The target is a PH domain-containing protein from Arenibacter, or possibly one domain of it: MQVFYEHDSDNKLIAKKNALELNNWIQHLVSTGEELELLVNIAKKLSEAQDMADRLKELALDNKLQLGVLYRYKNSMVNLHECEDMECDIYYVNKHEEYRASYCSILHTFSKIKVDFYNMILLLI

The starting binder is a nanobody (VHH): QLQLVESGGGLVQAGGSMRLSCAASRNARIYEMGWHRQAPGKQRELVAKIDRYDPDYADSVKGRFTISRDNTKNTVYLQMNSLKVEDTAVYYCAANDRFTPGRYWGQGTQVTVSS

Modelled complex:
């Protein structure tokens, strides 16, 4: 289907895309937090996995902290339409990339810890 | 603001060793720390970085430099062995904070390797 779009400024389009992406990051970390709760409980039931349970608990704390940071960022995005120059626009684009990097670090750490935990479980079963 | 305080630079002869330290000024949730260097007339380049556990090194320093991290003190170290004249540069500490996302830089410390 072809539609004629009313043109938005480039800044409005970027802000809309960043807001959608941020909502996806938040949903992903909510799901990750739920999975971490389960993994911590599994690790606590295994006498051989107490060090792993500690690592999973630390990541769960990081995940909860990151969620708070992303909600704070989401609240700050309400003011993006108030940018009146290029320096302000560049600031918010760069800021979004900093939030992306910190969000991605959670995903990388979680992936590494999950592989370690599953390999440990494979040795026990 | 997260502040990074570097120490350990100075003058050393080629073949020698030197250890750099960098401490965060307060308790932060830093997910990555590292060292970059800038020689006169060149661009700043990554030397080594470390997330919570895993180091990564530039090819030019592999086997000679070791990065390590004390997460309880938010401190990163760079042990530099078998130093070469081309290692002469200003070395900058870098850290990425989770709580206030962004990359933060120290003031830099001069490392001079004389032949």
């Amino acid at each position: 289907m072809q539609v004629f779009y009313e043109h938005d400024s480039d800044n409005k389009l970027i802000a809309k895309k960043n807001a959608l992406e941020l909502n996806n990051w938040i949903q992903h970390l909510v799901s990750t937090g739920e999975e971490l709760e389960l993994l911590v409980n599994i690790a606590k039931k295994l006498s051989e996995a107490q060090d792993m349970a500690d690592r999973l608990k630390e990541l769960a704390l990081d995940n909860k902290l990151q969620l708070g940071v992303l909600y704070r960022y989401k609240n700050s995005m309400v003011n993006l339409h108030e940018c009146e120059d290029m320096e302000c626009d560049i600031y918010y684009v760069n800021k979004h990339e900093e939030y992306r990097a910190s969000y991605c670090s959670i995903l990388h750490t979680f992936s590494k810890i999950k592989v370690d935990f599953y390999n440990m479980i494979l040795l026990l079963i | 603001q997260l502040q990074l305080v570097e120490s350990g630079g100075g003058l050393v002869q080629a073949g020698g060793s030197m250890r750099l330290s960098c401490a965060a000024s307060r308790n932060a949730r830093i997910y990555e720390m590292g060292w970059h260097r800038q020689a006169p007339g060149k661009q700043r380049e990554l030397v080594a970085k470390i997330d919570r556990y895993d180091p990564d090194y530039a090819d030019s320093v592999k086997g000679r430099f070791t990065i390590s991290r004390d997460n309880t003190k938010n401190t990163v170290y760079l042990q530099m062995n078998s130093l070469k004249v081309e290692d002469t540069a200003v070395y900058y500490c870098a850290a990425n904070d989770r709580f206030t996302p962004g990359r933060y830089w120290g003031q830099g410390t001069q490392v001079t390797v004389s032949s």

The site is a helical surface that mixes charged, polar and hydrophobic side chains. In the binder's CDR1 loop, Arg29 forms salt bridges with target Glu58 and Asp62, and Tyr31 rests on target Ser102 and Ser105. In CDR2, Asp51 and Asp54 pair with target Lys112. CDR3 lays Arg98, Phe99 and Pro101 across a patch that includes target Leu65, Gln66, Val69 and Ile106. Numbering is sequential along each chain and follows no antibody scheme. All structures and changes in binding are computed, not measured.

If R52S/P101Q is applied to the binder, binding is predicted to fall sharply. Arg52 in CDR2 only grazes target Asp62, whereas Pro101 sits against target Val69, Glu98 and Tyr99. Losing the proline's compact ring is a plausible cause, but the mutant has no reliable pose and the mutations are not separated.

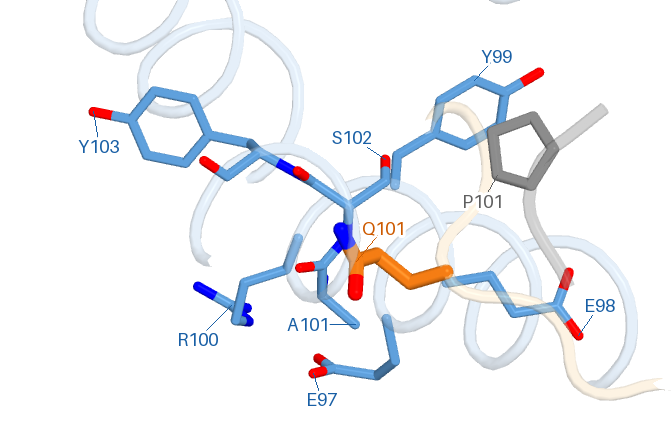
P101Q overlaid on the earlier pose near target Glu98 and Tyr99, with the old side chain gray, the new one orange and target residues blue. These views use one predicted model apiece and draw its polar contacts as dashes; only those that persist from model to model count as bonds in the text.

Carrying F99I, the binder is predicted to bind better than the starting design. Both side chains lie against target Leu65, although a backbone hydrogen bond to target Arg72 is lost. Elsewhere, binder Tyr31 gains a hydrogen bond to the backbone of target Ser102, and binder Asp54 settles against target Lys112. The smaller aliphatic side chain may let the loops seat better. F99I is carried forward.

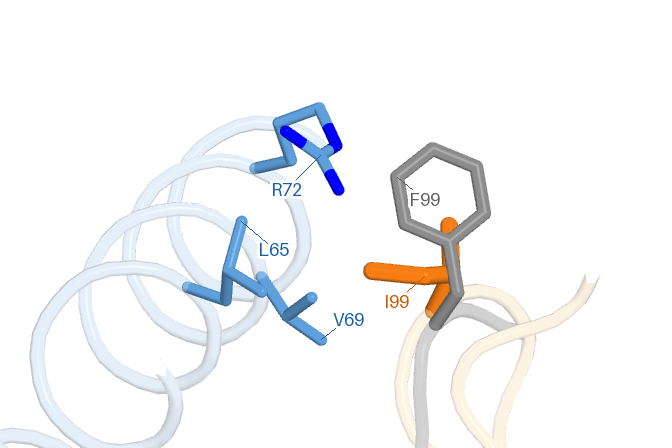
F99I beside target Leu65, Val69 and Arg72.

The Y31W/P101Y mutant's predicted affinity drops far below that of the best design so far. Both mutations enlarge residues already in contact, Tyr31 with target Ala101, Ser102 and Ser105, and Pro101 with the patch around target Val69. Crowding is possible, but no dependable pose confirms it.

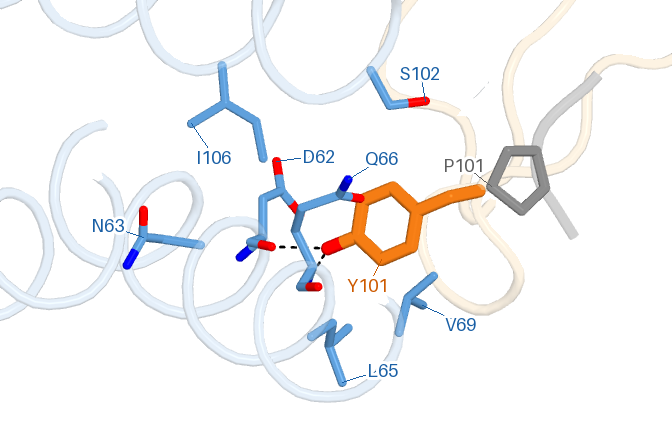
P101Y with target Leu65, Gln66 and Val69.

With R98F, binding is expected to weaken. Binder Arg98 forms a salt bridge with target Asp62 and hydrogen bonds to target Gln66, Ser105 and the Ser102 backbone. Phenylalanine merely leans on Asp62 and Gln66, and binder Tyr31 loses its hydrogen bond too. An aromatic ring seems a poor match for these polar groups.

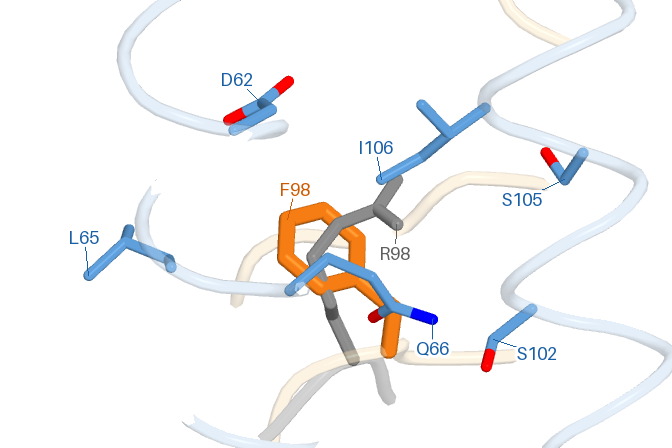
R98F among target Asp62, Gln66, Ser102 and Ser105.

Carrying Y31T, the binder is modelled as far weaker than the best design so far, and cannot be placed with confidence. Threonine keeps a hydroxyl but probably lacks the reach to bond with the backbone of target Ser102, and it has no ring to cover the neighbouring helix surface. Here the loss belongs to a single mutation.

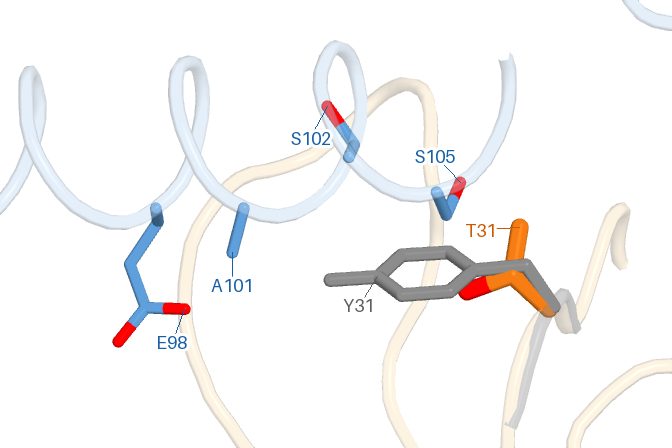
Y31T overlaid on the earlier pose beside target Ala101, Ser102 and Ser105.

The computed affinity of the R52G/Y53F/R103T mutant decreases greatly. Beforehand, CDR2 residues Arg52 and Tyr53 only brush the target, the first at Glu58 and Asp62 and the second at Arg55, while Arg103 in CDR3 has no steady contact. The mutant has no trustworthy pose, and these light contacts do not explain the loss.

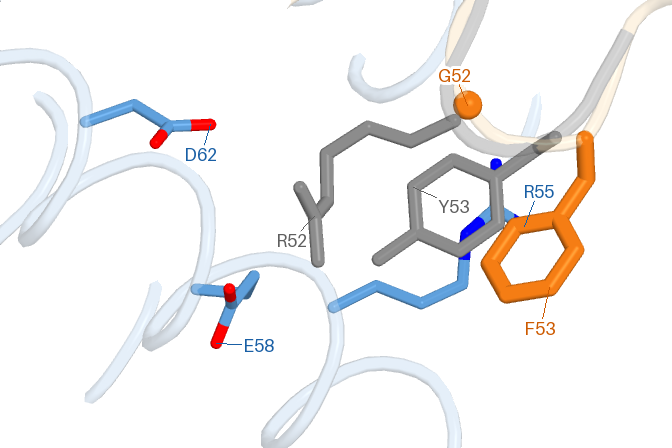
R52G/Y53F overlaid on the earlier pose near target Arg55, Glu58 and Asp62.

If D51R/N96D/R103K is introduced, predicted binding falls steeply. Binder Asp51 lightly touches target His108, and CDR3 residues Asn96 and Arg103 have no stable partner. Reversing the charge at position 51 could cause repulsion from nearby target Lys112, though without a reliable pose this remains conjecture.

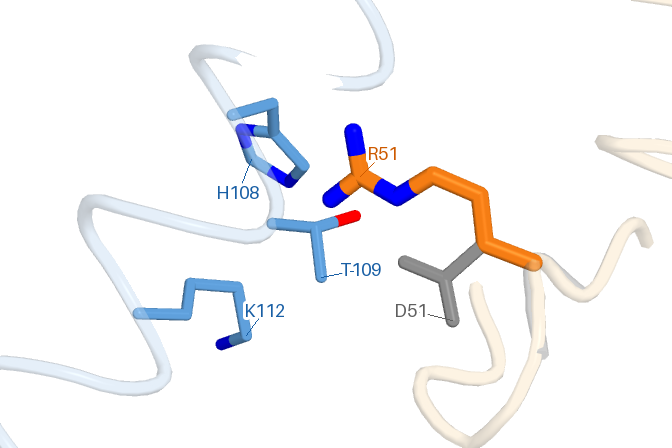
D51R overlaid on the earlier pose near target His108, Thr109 and Lys112.

Bearing N96K/R98Y, the binder is predicted to bind far worse than the best design so far. Position 96 still makes no steady contact. Tyr98 lies against target Asp62 and Ile106 but reproduces none of the arginine's polar bonds. Despite new hydrogen bonds elsewhere, binder Arg29 loses its salt bridge to target Glu58, and binder Pro101 leaves target Val69.

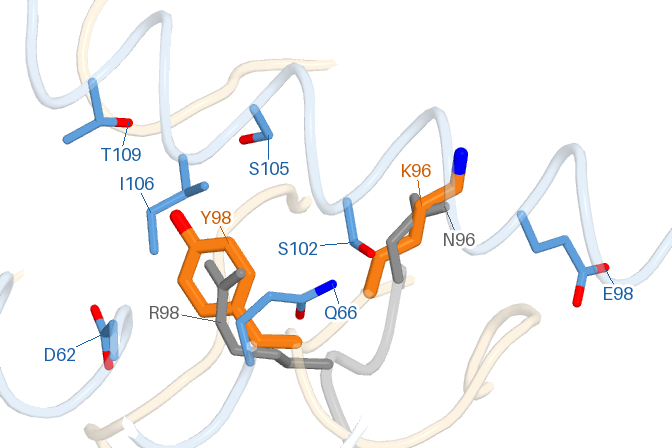
N96K/R98Y with target Asp62, Gln66, Ser102 and Ile106.

The R29S/R52T mutant's modelled affinity is much lower, and its pose is uncertain. Binder Arg29 pairs with target Glu58 and Asp62 while lying along target Leu61 and Leu65, and binder Arg52 sits near the same acids. Two short, neutral replacements probably leave this acidic patch poorly complemented.

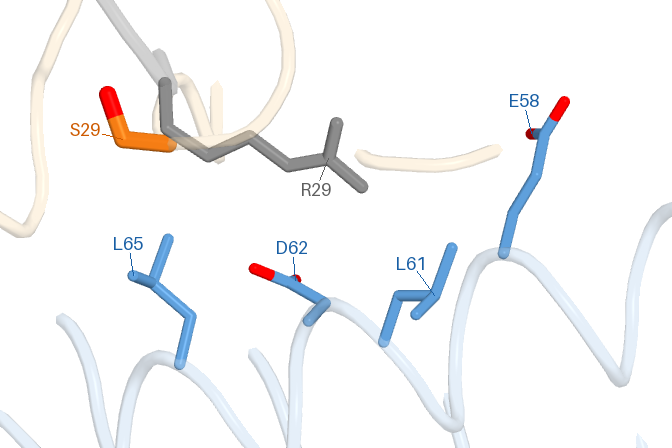
R29S with target Glu58, Leu61, Asp62 and Leu65.

If the binder takes Y31N/G102Y, binding is expected to drop a long way. Asparagine removes the ring that covers target Ser102 and Ser105, while tyrosine adds bulk where a CDR3 glycine just reaches target Glu98. Either could be responsible, and no credible pose distinguishes them.

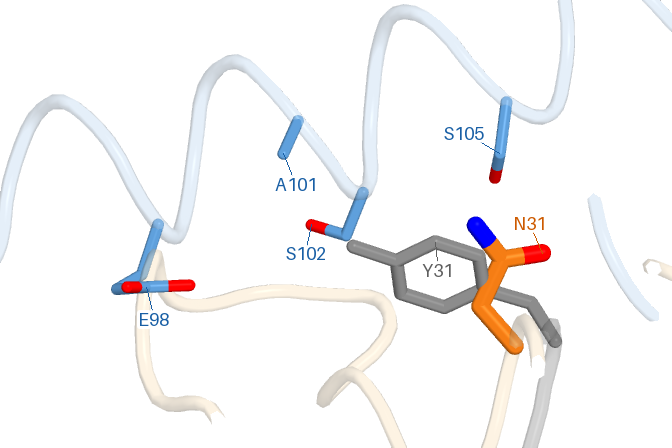
Y31N overlaid on the earlier pose beside target Ala101, Ser102 and Ser105.

Carrying Y53W/R98S, the binder is predicted to bind better than the best design so far. Where Tyr53 hardly meets target Arg55, the larger Trp53 spreads over target Arg55, Glu58 and Thr109. Ser98 gives up the arginine's side-chain bonds but contacts target Asp62 and Leu65, and its backbone bonds to target Gln66. The pose shifts, bringing binder Tyr31 against target Asp62 and Ile106 and parting binder Asp54 from target Lys112. The indole's broad contact may outweigh the losses, although neither mutation is tested alone. Both are carried forward.

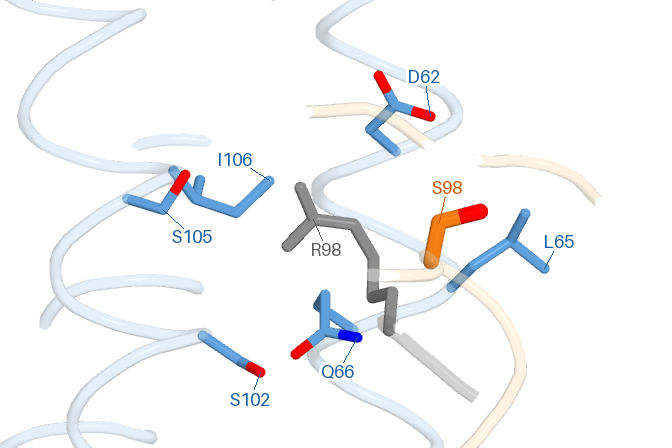
R98S among target Asp62, Leu65 and Gln66.

The D51L/N96V/S98F mutant's predicted affinity decreases sharply. In the shifted pose, binder Asp51 bonds to target Thr109 and Lys112, binder Asn96 to target Ser102, and the backbone of binder Ser98 to target Gln66. The hydrophobic replacements still touch the target, at His108, Ala101/Ser102 and Asp62/Leu65 respectively, but keep none of those bonds. Nonpolar contact apparently does not compensate.

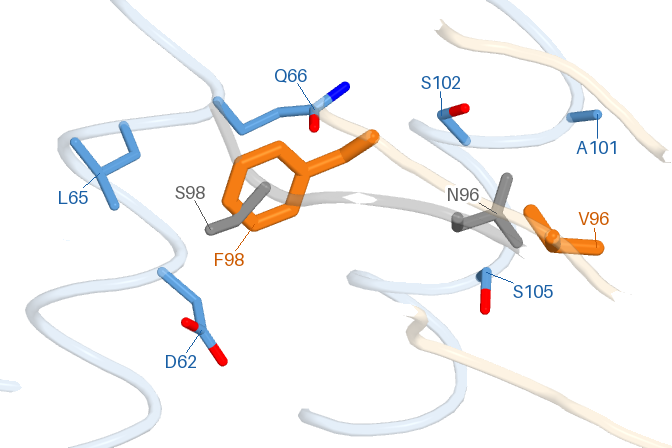
N96V/S98F with target Asp62, Leu65, Ala101 and Ser102.

If D51A/R52K/T100K is applied, computed binding becomes far weaker, with no well-defined pose. Alanine cannot keep the bonds from binder Asp51 to target Thr109 and Lys112. Binder Arg52 by now bridges target Glu58 and Asp62, a geometry lysine may not reproduce. Thr100 in CDR3 only skims target Gln66 and Val69, so its part is unclear.

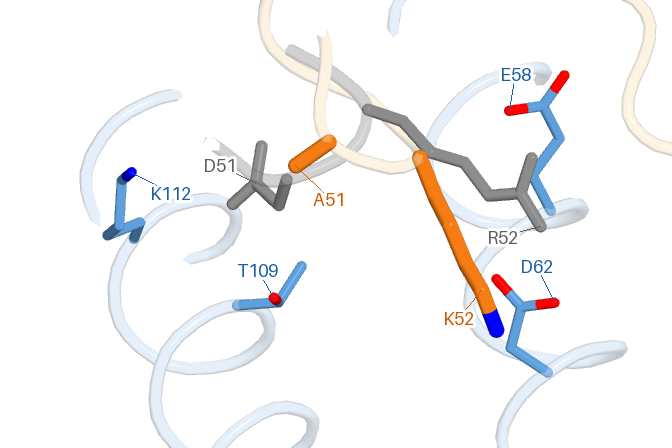
D51A/R52K with target Glu58, Asp62, Thr109 and Lys112.

With S98R/I99L/T100N, the binder is expected to bind more tightly than the best design so far. Arg98 regains its hydrogen bonds to target Gln66, Ser105 and the Ser102 backbone. Leu99 stays on target Leu65 and adds a backbone hydrogen bond to target Arg72, which Asn100 scarcely reaches. Binder Asp54 again pairs with target Lys112, although some CDR1 contacts go. The restored arginine network, now alongside Trp53, plausibly contributes, but the credit cannot be divided. All three mutations are kept.

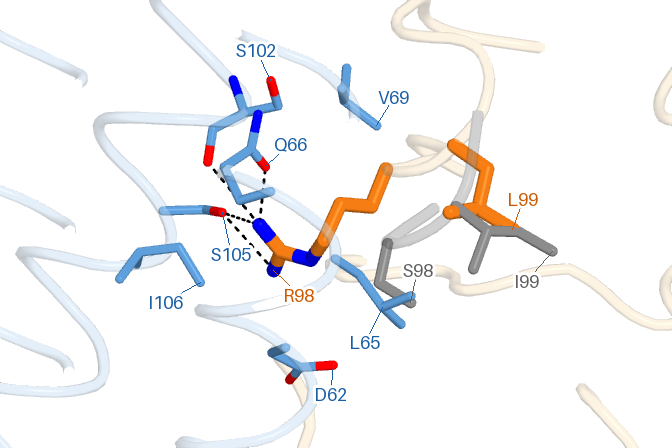
S98R/I99L among target Asp62, Leu65, Gln66 and Ser105.

The Y31R/R98K mutant's modelled affinity falls greatly. Arg31 leaves the tyrosine's place on target Ser102 and Ser105 for target Asp62, Gln66 and Ile106, all former partners of binder Arg98. Lys98 retains only contact with Asp62, and binder Arg29 loses its salt bridges. The positive side chains may be competing for one acidic patch.

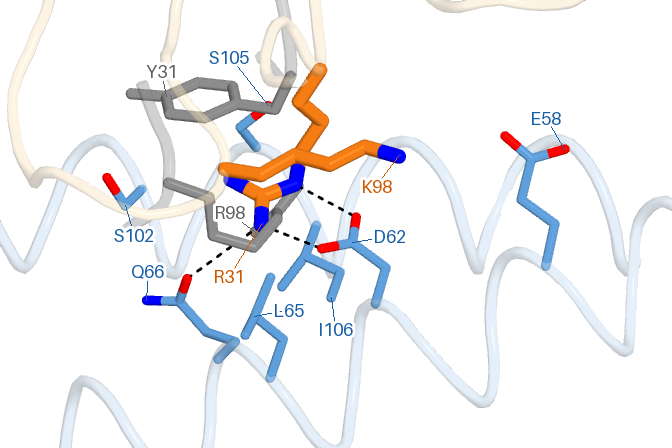
Y31R/R98K with target Glu58, Asp62, Gln66 and Ile106.

If W53E is made, binding is predicted to go down. Glutamate gains a salt bridge to target Arg55 but gives up the indole's contact with target Glu58 and Thr109. Neighbouring contacts rearrange, breaking the salt bridges from binder Asp51 to target Lys112 and from binder Arg52 to target Glu58. Broad packing appears more useful here than a charge pair.

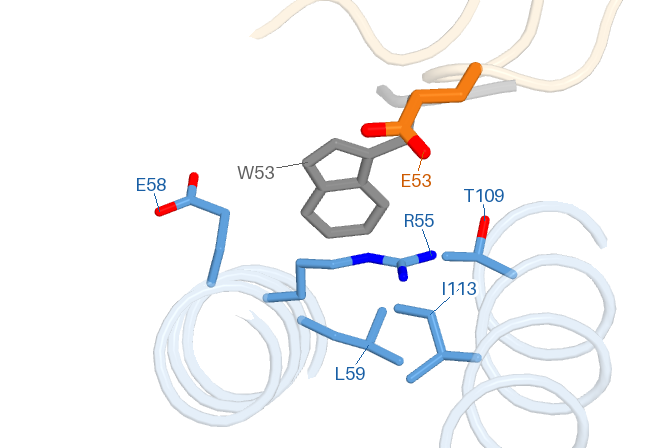
W53E beside target Arg55, Glu58 and Thr109.

Carrying R98W/P101N, the binder is predicted to bind far worse than the best design so far, and its placement is unresolved. Tryptophan is unlikely to reproduce the arginine's hydrogen-bond network, and asparagine removes the ring that fits against target Val69, Glu98 and Tyr99. Either change may contribute.

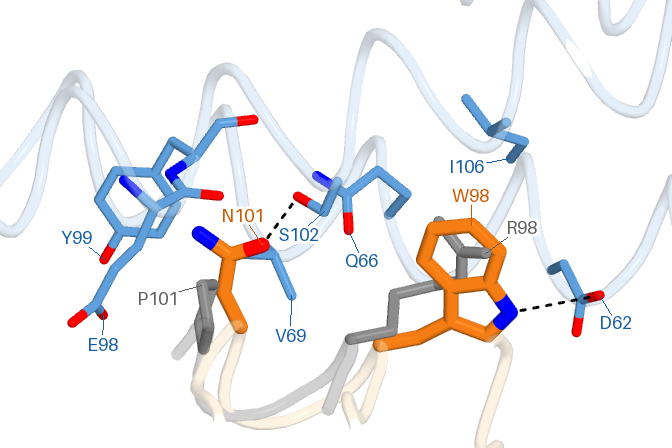
R98W/P101N with target Asp62, Gln66, Val69 and Tyr99.

The best design overall differs from the start by Y53W/F99L/T100N: QLQLVESGGGLVQAGGSMRLSCAASRNARIYEMGWHRQAPGKQRELVAKIDRWDPDYADSVKGRFTISRDNTKNTVYLQMNSLKVEDTAVYYCAANDRLNPGRYWGQGTQVTVSS

It is predicted to bind far better than the starting nanobody, with moderate confidence in the modelled interface.

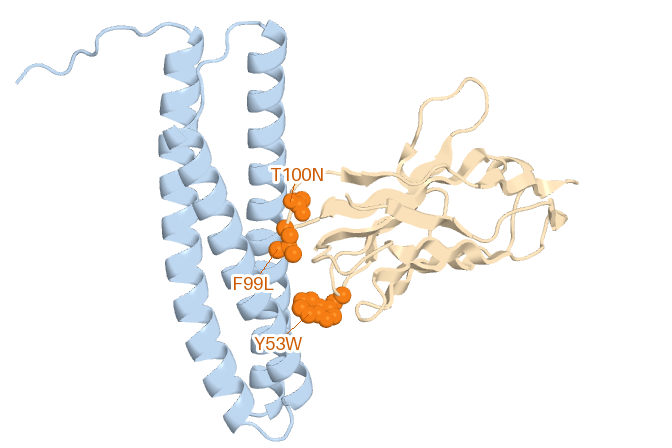
The whole final complex, with the target pale blue, the binder pale orange and the side chains that differ from the start as orange spheres.

For this target, the predictions favor arginines at binder positions 29 and 52, facing target Glu58 and Asp62, and aspartates at 51 and 54, facing target Lys112. Alongside these charge pairs they favor Tyr31 against target Ser102 and Ser105, and a broad tryptophan at 53 across target Arg55, Glu58 and Thr109. In CDR3, they favor a hydrogen-bonding arginine at 98, although serine is tolerated together with Trp53, an aliphatic side chain at 99 on target Leu65, and proline at 101. They disfavor aromatic rings at 98, a short side chain at 31, glutamate at 53, and trading polar bonds for hydrophobic bulk. Single mutations support the preferences at binder positions 31, 53, 98 and 99, while the others rest on modelled contacts and combined mutations and are less certain.